Side-chain edits to a minibinder against an acyl-CoA thioesterase

Target, an acyl-CoA thioesterase from unclassified Ignavibacteriota (possibly one domain of the protein): MIFNTRKHVKPPDLSPSGALMGGVLMEWIDEEASIFVICQLNNNKVVTKYMSEVEFVSPAFRGDIIEIGCELISLGRTSVTLKCLVRVKGTETVIVTIDKIVFVNMDGNGRSKPHGLTMEMLNERSNQQ

Starting minibinder, 86 residues: MERLRSIRVYLSGGKYYVEATVEDDDSNELKLEGSSDSAAEAVRELKDKYLSSGRPVIAPLKFFLRSLADFFANNNNLLFITFKFS

The two are predicted to dock like this:
Amino acid sequence: MIFNTRKHVKPPDLSPSGALMGGVLMEWIDEEASIFVICQLNNNKVVTKYMSEVEFVSPAFRGDIIEIGCELISLGRTSVTLKCLVRVKGTETVIVTIDKIVFVNMDGNGRSKPHGLTMEMLNERSNQQ
Amino acid sequence: MERLRSIRVYLSGGKYYVEATVEDDDSNELKLEGSSDSAAEAVRELKDKYLSSGRPVIAPLKFFLRSLADFFANNNNLLFITFKFS
């Protein structure tokens, strides 16, 4: 699991109940996961098609610093599947888990296209970082 | 206090459907549904049904549904998403 994004939960991010809004958190997760995939595909035309199951485990509050982590699970011909974990930095508190997020590589005309990746290619890029 | 248990959003036959399960204080399940040409509007329909149901409004659920509709308004390529609440 690679944690490339950290977010400081601030007052505008909160619902009136004082917890981080679920939709705001979903946007942050989709952004980090999308960037993770885009960096591998050398293609900005990537769309999120599926998320299942998104489990909200614990709320996040003002002043928390959360970490958003991604891990590659599988590659299809046109698709990339990740799992995600959101946790409070410096604790064992899990905020959200996502079992599978599926991204599809697109040609810019609304059609999916092969991404051309293999696990070997992704492993080699990880070693160069 | 009523608790949101799950939400399922999916595209079928060119239309988005949203289904939510809420558990009341007596452990009875309330099922709410919405549908529309967009996921955002399907969620808003479900929210409106919840607010007009005559039940006491739970602020966390109301605000979650609002923020979820906003998320789908900005992310309109999703075909399927499920949520579970612990």

The site on the target comprised a helical face (Gly22, Gly23, Met26, Glu27, Asp30), a strand running from Val47 to Phe56, and nearby loop residues including Ser15, Pro16, Ser17 and Met21. The binder laid its second helix against the target's helix and loop, and paired its last strand with the target's strand through backbone hydrogen bonds. All structures and binding effects described here were predicted by computation, and none was measured. Each round edited the baseline, meaning the best design up to that point, and was compared with it.

Round 1 tested L78R+F85L. Binder Leu78, in the loop before the last strand, had rested on target Thr48, Lys49 and Tyr50, and binder Phe85, near the end of that strand, on target Phe56. The result was a large predicted loss, and the starting design remained the baseline. The binder moved to a different pose, in which Arg78 formed a salt bridge with target Asp30 and Leu85 lay against target Gly110. Giving up nonpolar contacts at both ends of the strand may have unseated it, although the two edits could not be judged separately.

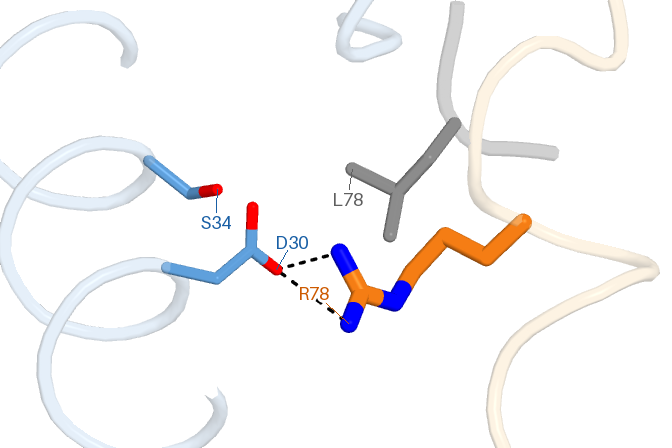
L78R near target Asp30 and Ser34, with the old binder laid onto the new pose; in the close-ups, the old side chain is gray, the new one orange and target residues blue. These views use one predicted model apiece and draw its polar contacts as dashes; the description keeps to bonds found in a majority of the models.

Round 2 combined F71N+I81E. Phe71, on the binder's second helix, had covered target Met26 and Glu27, while Ile81, on its last strand, had touched target Met51 and Val54. The pair was predicted to destabilize the complex severely and was discarded. No reliable binding arrangement emerged. Both edits put polar groups against largely nonpolar surface, where shedding water would probably be costly, and either could have been responsible.

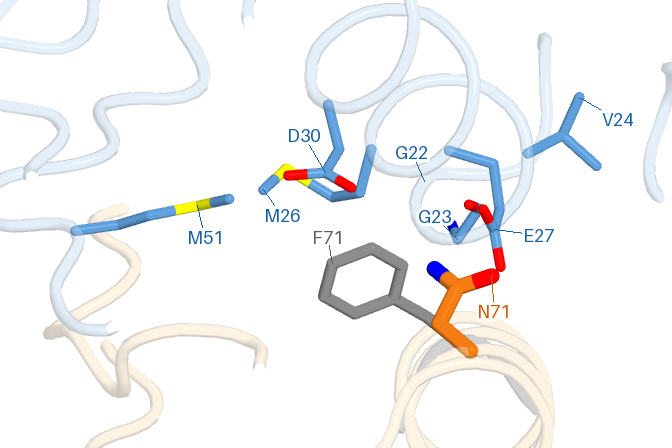
F71N, with the variant overlaid on the earlier pose, among target Gly23, Met26, Glu27, Asp30 and Met51.

In round 3 the edit was F83Y. The ring of binder Phe83 had reached from the last strand to target Met26, Val54 and Phe56. A large predicted loss followed, so Phe83 stayed. The variant could not be placed on the target with confidence. Tyrosine differs from phenylalanine only by a hydroxyl, which suggested that this nonpolar pocket had no spare room, or no hydrogen-bond partner to offer.

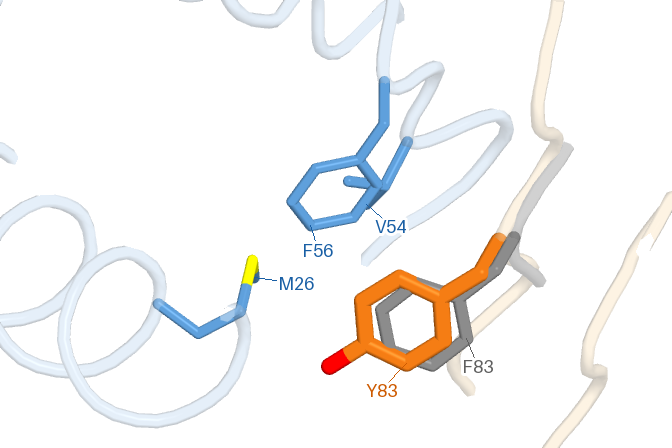
F83Y beside target Met26, Val54 and Phe56.

Round 4 introduced N75E in the loop after the binder's second helix, where Asn75 had made a hydrogen bond to target Glu27. Predicted binding was essentially unchanged, and the edit was not kept. Glu75 lacked that bond and lay near the like charge of target Asp30, and binder Leu79 lost its contact with target Tyr50. These changes looked unfavorable, and the contacts did not explain why they cost so little.

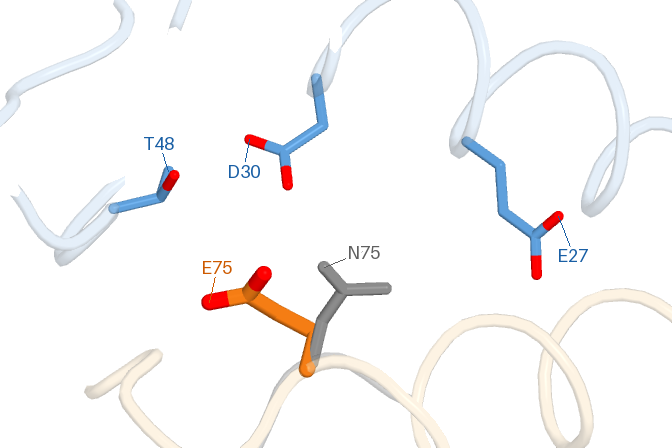
N75E with target Glu27, Asp30 and Thr48.

Round 5 paired F63M+F85Y. Phe63, on the binder's second helix, had leaned on target Ser15 and Pro16, and binder Phe85 on target Phe56. The combination gave a large predicted loss and was dropped, with no dependable pose to inspect. Exchanging a flat ring for a flexible chain at 63, or adding a hydroxyl at 85, could each have disturbed the fit.

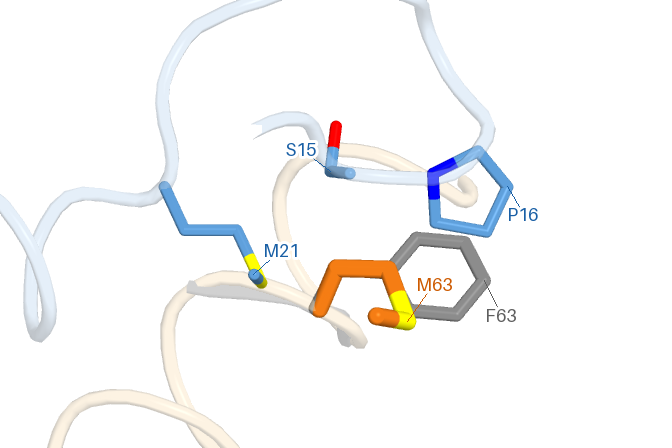
F63M, with the variant overlaid on the earlier pose, near target Ser15, Pro16 and Met21.

Round 6 made the single edit F85I, again at the binder ring that met target Phe56. It was predicted to destabilize the complex greatly, and the baseline held. The binder's placement became uncertain. Isoleucine is hydrophobic and well suited to strands, so those properties were evidently not enough; the size and flat shape of phenylalanine probably mattered. This edit also showed that position 85 could have accounted for the predicted losses in rounds 1 and 5, without clearing the edits that accompanied it.

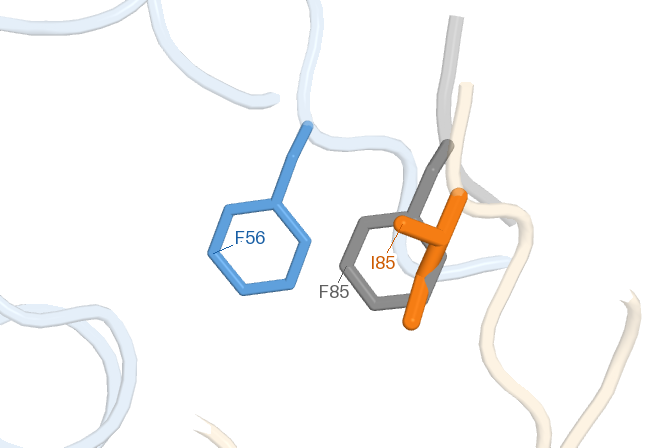
F85I next to target Phe56.

Round 7 tested F63H alone, replacing the binder ring that lay against target Ser15 and Pro16. This produced a predicted gain, and the variant became the baseline. His63 touched the same residues, while binder Leu79 no longer touched target Tyr50. No new bond accounted for the improvement. One plausible reading was that histidine kept a flat face against the proline while being polar enough to suit a serine-bearing loop.

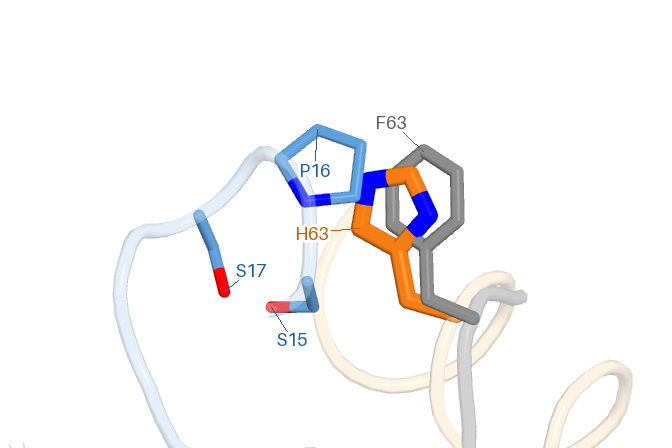
F63H alongside target Ser15, Pro16 and Ser17.

Round 8 applied F71L+T82H to the His63 baseline. Binder Phe71 there covered target Gly23, Met26 and Glu27. Binder Thr82 shared backbone hydrogen bonds with target Met51 and Val54 and was also hydrogen-bonded to Ser52. The predicted loss was large, and neither edit was retained. Leu71 only grazed Met26 and Glu27, whereas His82 preserved the backbone pairing and traded Ser52 for a hydrogen bond to target Glu53. Binder His63 lost target Ser15, and binder Ser67 lost both its contact with target Met21 and its bond to the Gly23 backbone, though it now rested against Gly23. This pattern suggested that the helix sat less well on the smaller leucine, but His82 may have contributed.

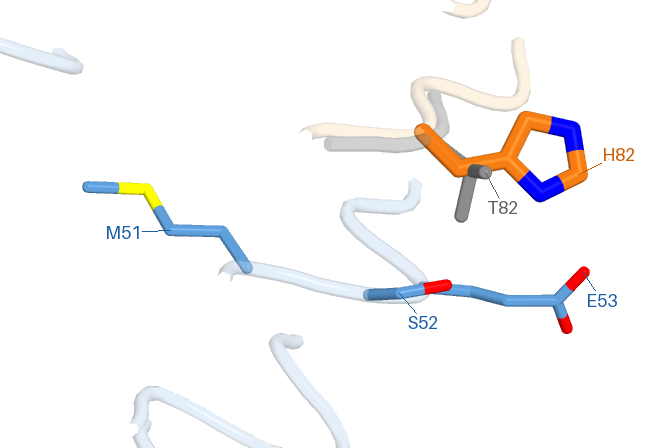
T82H opposite target Met51, Ser52 and Glu53.

Round 9 tried F71R+L79W, changing the same binder ring over target Gly23, Met26 and Glu27 together with binder Leu79, a loop residue that touched target Lys49 and bonded to it backbone to backbone. Together they were predicted to destabilize the complex heavily and were set aside. The modelling settled on no credible pose. Arginine might have been expected to suit the nearby acids, but it may have covered Met26 poorly, or the bulky tryptophan may have crowded the entry to the strand.

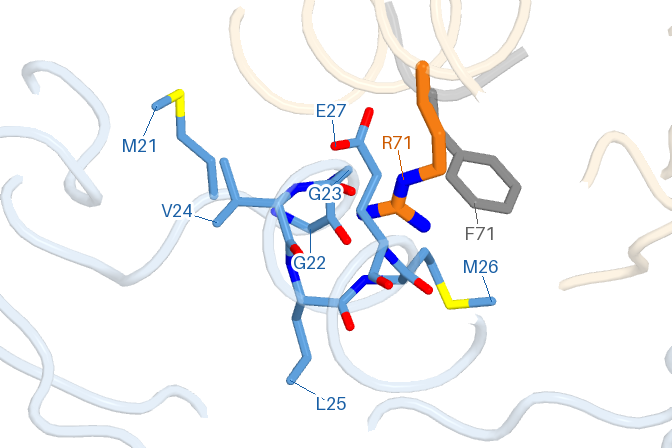
F71R, with the variant overlaid on the earlier pose, against the target stretch from Met21 to Glu27.

In round 10, H63L replaced the binder histidine that contacted target Ser15 and Pro16. The outcome was a large predicted loss, and His63 remained. Leu63 still reached both residues, but binder Ser67 lost touch with target Met21. So small a change in contacts did not fully explain the result. Leucine is neither flat like phenylalanine and histidine nor able to form side-chain hydrogen bonds, which may have left it poorly matched to this loop.

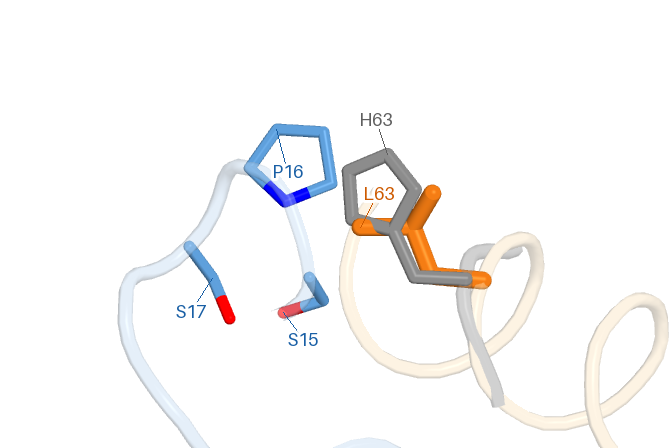
H63L alongside target Ser15, Pro16 and Ser17.

Round 11 made F83W+F85M in the binder's last strand, where Phe83 had met target Met26, Val54 and Phe56, and Phe85 had also met Phe56. Another large predicted loss left the baseline as it was. No trustworthy complex was obtained. Tryptophan may have overfilled a pocket that had not accepted tyrosine, and methionine, like isoleucine, offered Phe56 no ring. Their separate effects were unknown.

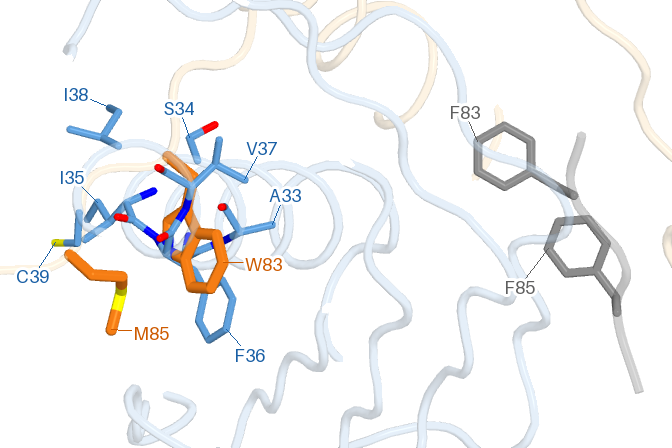
F83W+F85M, with the variant overlaid on the earlier pose, shown with the target stretch from Glu32 to Cys39.

Round 12 combined H63D+F71W on the binder's second helix. His63 had touched target Ser15 and Pro16, and Phe71 had touched target Gly23, Met26 and Glu27. The pair made no appreciable difference to predicted binding and was not adopted. Asp63 kept the old contacts and added hydrogen bonds to the side chain and backbone of target Ser17. Trp71 kept its predecessor's contacts and extended to target Met51, while binder Asn74 lost its hydrogen bond to target Glu27. A polar residue at 63 and a larger ring at 71 thus appeared acceptable together, although one might have offset a cost of the other.

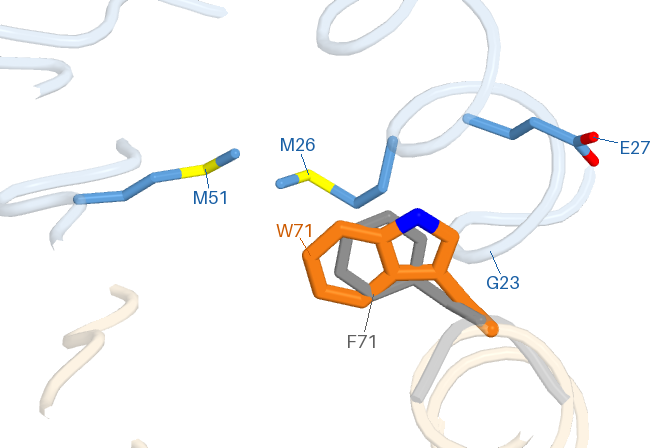
F71W over target Gly23, Met26, Glu27 and Met51.

Round 13 introduced K84R in the binder's last strand. Lys84 had lain against target Glu55 and formed backbone hydrogen bonds with target Val54 and Phe56. There was neither a clear predicted gain nor a loss, so lysine was kept. Arg84 maintained the backbone bonds and exchanged the Glu55 contact for a salt bridge with target Glu53. Salt bridges open to water often add little, which may explain why the two basic residues performed alike.

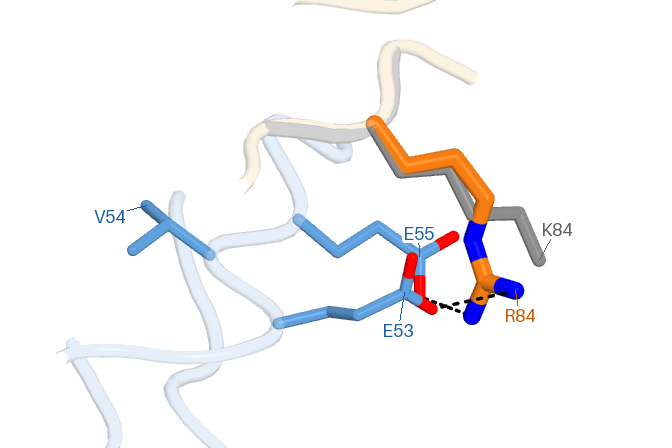
K84R opposite target Glu53, Val54 and Glu55.

Round 14 tested F71H by itself, at the binder ring covering target Gly23, Met26 and Glu27. The edit was predicted to destabilize the complex sharply and went no further. His71 touched Glu27 and hydrogen-bonded to it, but no longer reached Gly23 or Met26. Binder His63 lost target Ser15, Ser67 lost target Met21, and Asn74 lost its bond to target Glu27. The smaller, more polar ring apparently could not replace broad coverage of the target helix, and the loosening resembled that seen with Leu71.

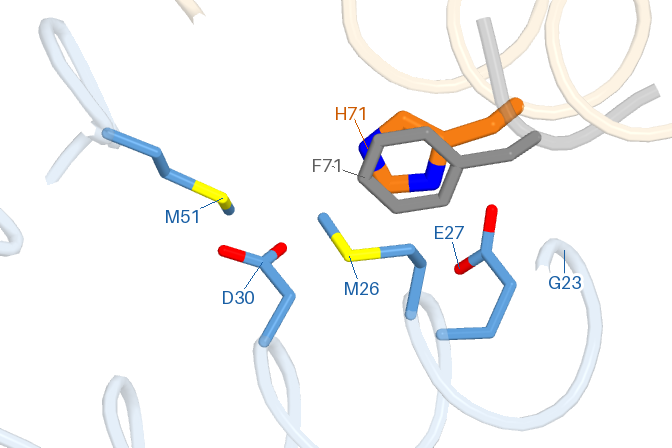
F71H among target Gly23, Met26, Glu27, Asp30 and Met51.

In round 15 the edit was A59E, at a position on the binder's second helix that had no persistent contact with the target. The predicted effect was negligible, and Ala59 was retained. Glu59 also stayed clear of the target, so its charge presumably had little to act on.

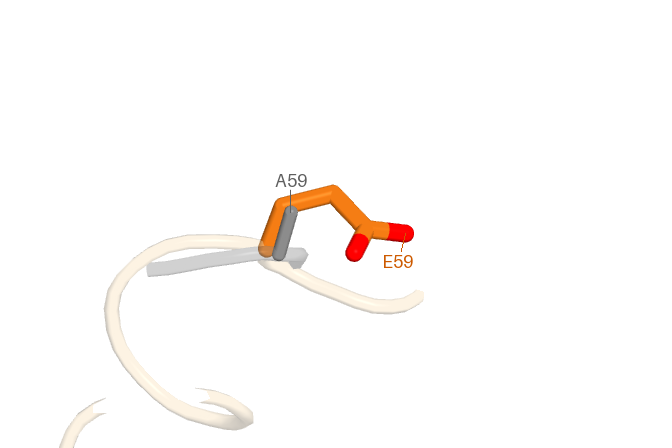
A59E, with no target residue close enough to be drawn.

Round 16 tested S27G+F71Y. Ser27, in the binder's third strand, had made no lasting contact with the target, and binder Phe71 had covered target Gly23, Met26 and Glu27. The pair was predicted to stabilize the complex and became the new baseline. Binder Gly27 remained away from the interface. Tyr71 preserved the phenylalanine's contacts and also reached target Asp30, forming a hydrogen bond with it. Unlike histidine, tyrosine supplied a polar bond without giving up coverage of Gly23 and Met26. That made it the likelier source of the predicted gain, but it was not tested alone, and an indirect effect of the glycine could not be excluded.

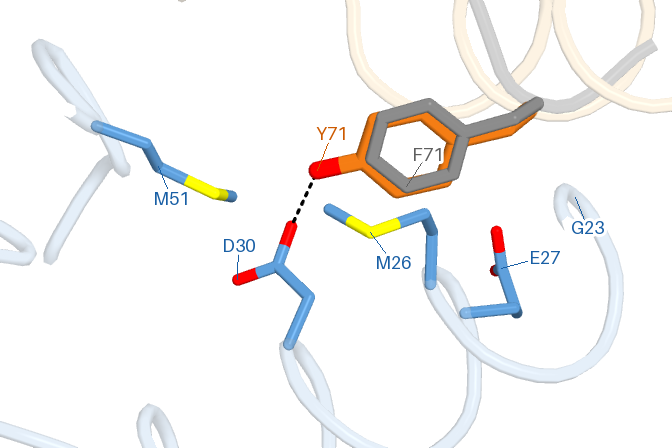
F71Y among target Gly23, Met26, Glu27, Asp30 and Met51.

The best design overall carried S27G+F63H+F71Y. It showed a predicted gain over the starting design, and its interface was modelled with confidence.

Final sequence: MERLRSIRVYLSGGKYYVEATVEDDDGNELKLEGSSDSAAEAVRELKDKYLSSGRPVIAPLKHFLRSLADYFANNNNLLFITFKFS

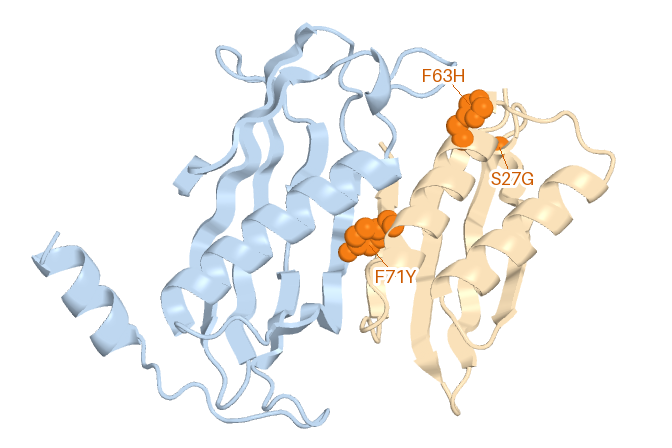
The whole final complex, with the target in pale blue, the binder in pale orange and the side chains that differ from the start as orange spheres.

The predictions favored a binder that paired its backbone with target Lys49, Met51, Val54 and Phe56 and laid nonpolar side chains along that strand. Phenylalanine was preferred at binder position 83, against target Met26, Val54 and Phe56, and at 85, against Phe56; even tyrosine at 83 or isoleucine at 85 brought a large predicted loss. Binder Leu78, Leu79, Ile81 and Thr82 were changed only in pairs that fared poorly, so keeping them was the cautious choice. Binder Phe64, Ser67 and Phe80 also contacted the target but were never varied.

On the binder's helix, the predictions favored a large aromatic residue at 71 to cover target Gly23, Met26 and Glu27, with tyrosine also able to bond to Asp30. At 63, beside target Ser15 and Pro16, they favored histidine over phenylalanine and leucine, with aspartate tolerated in the company of Trp71. The edits tried at binder positions 59, 75 and 84 mattered little. Above all, the predictions argued against shrinking the ring at 71, replacing the phenylalanines at 83 and 85, or giving up nonpolar coverage for an isolated hydrogen bond or salt bridge.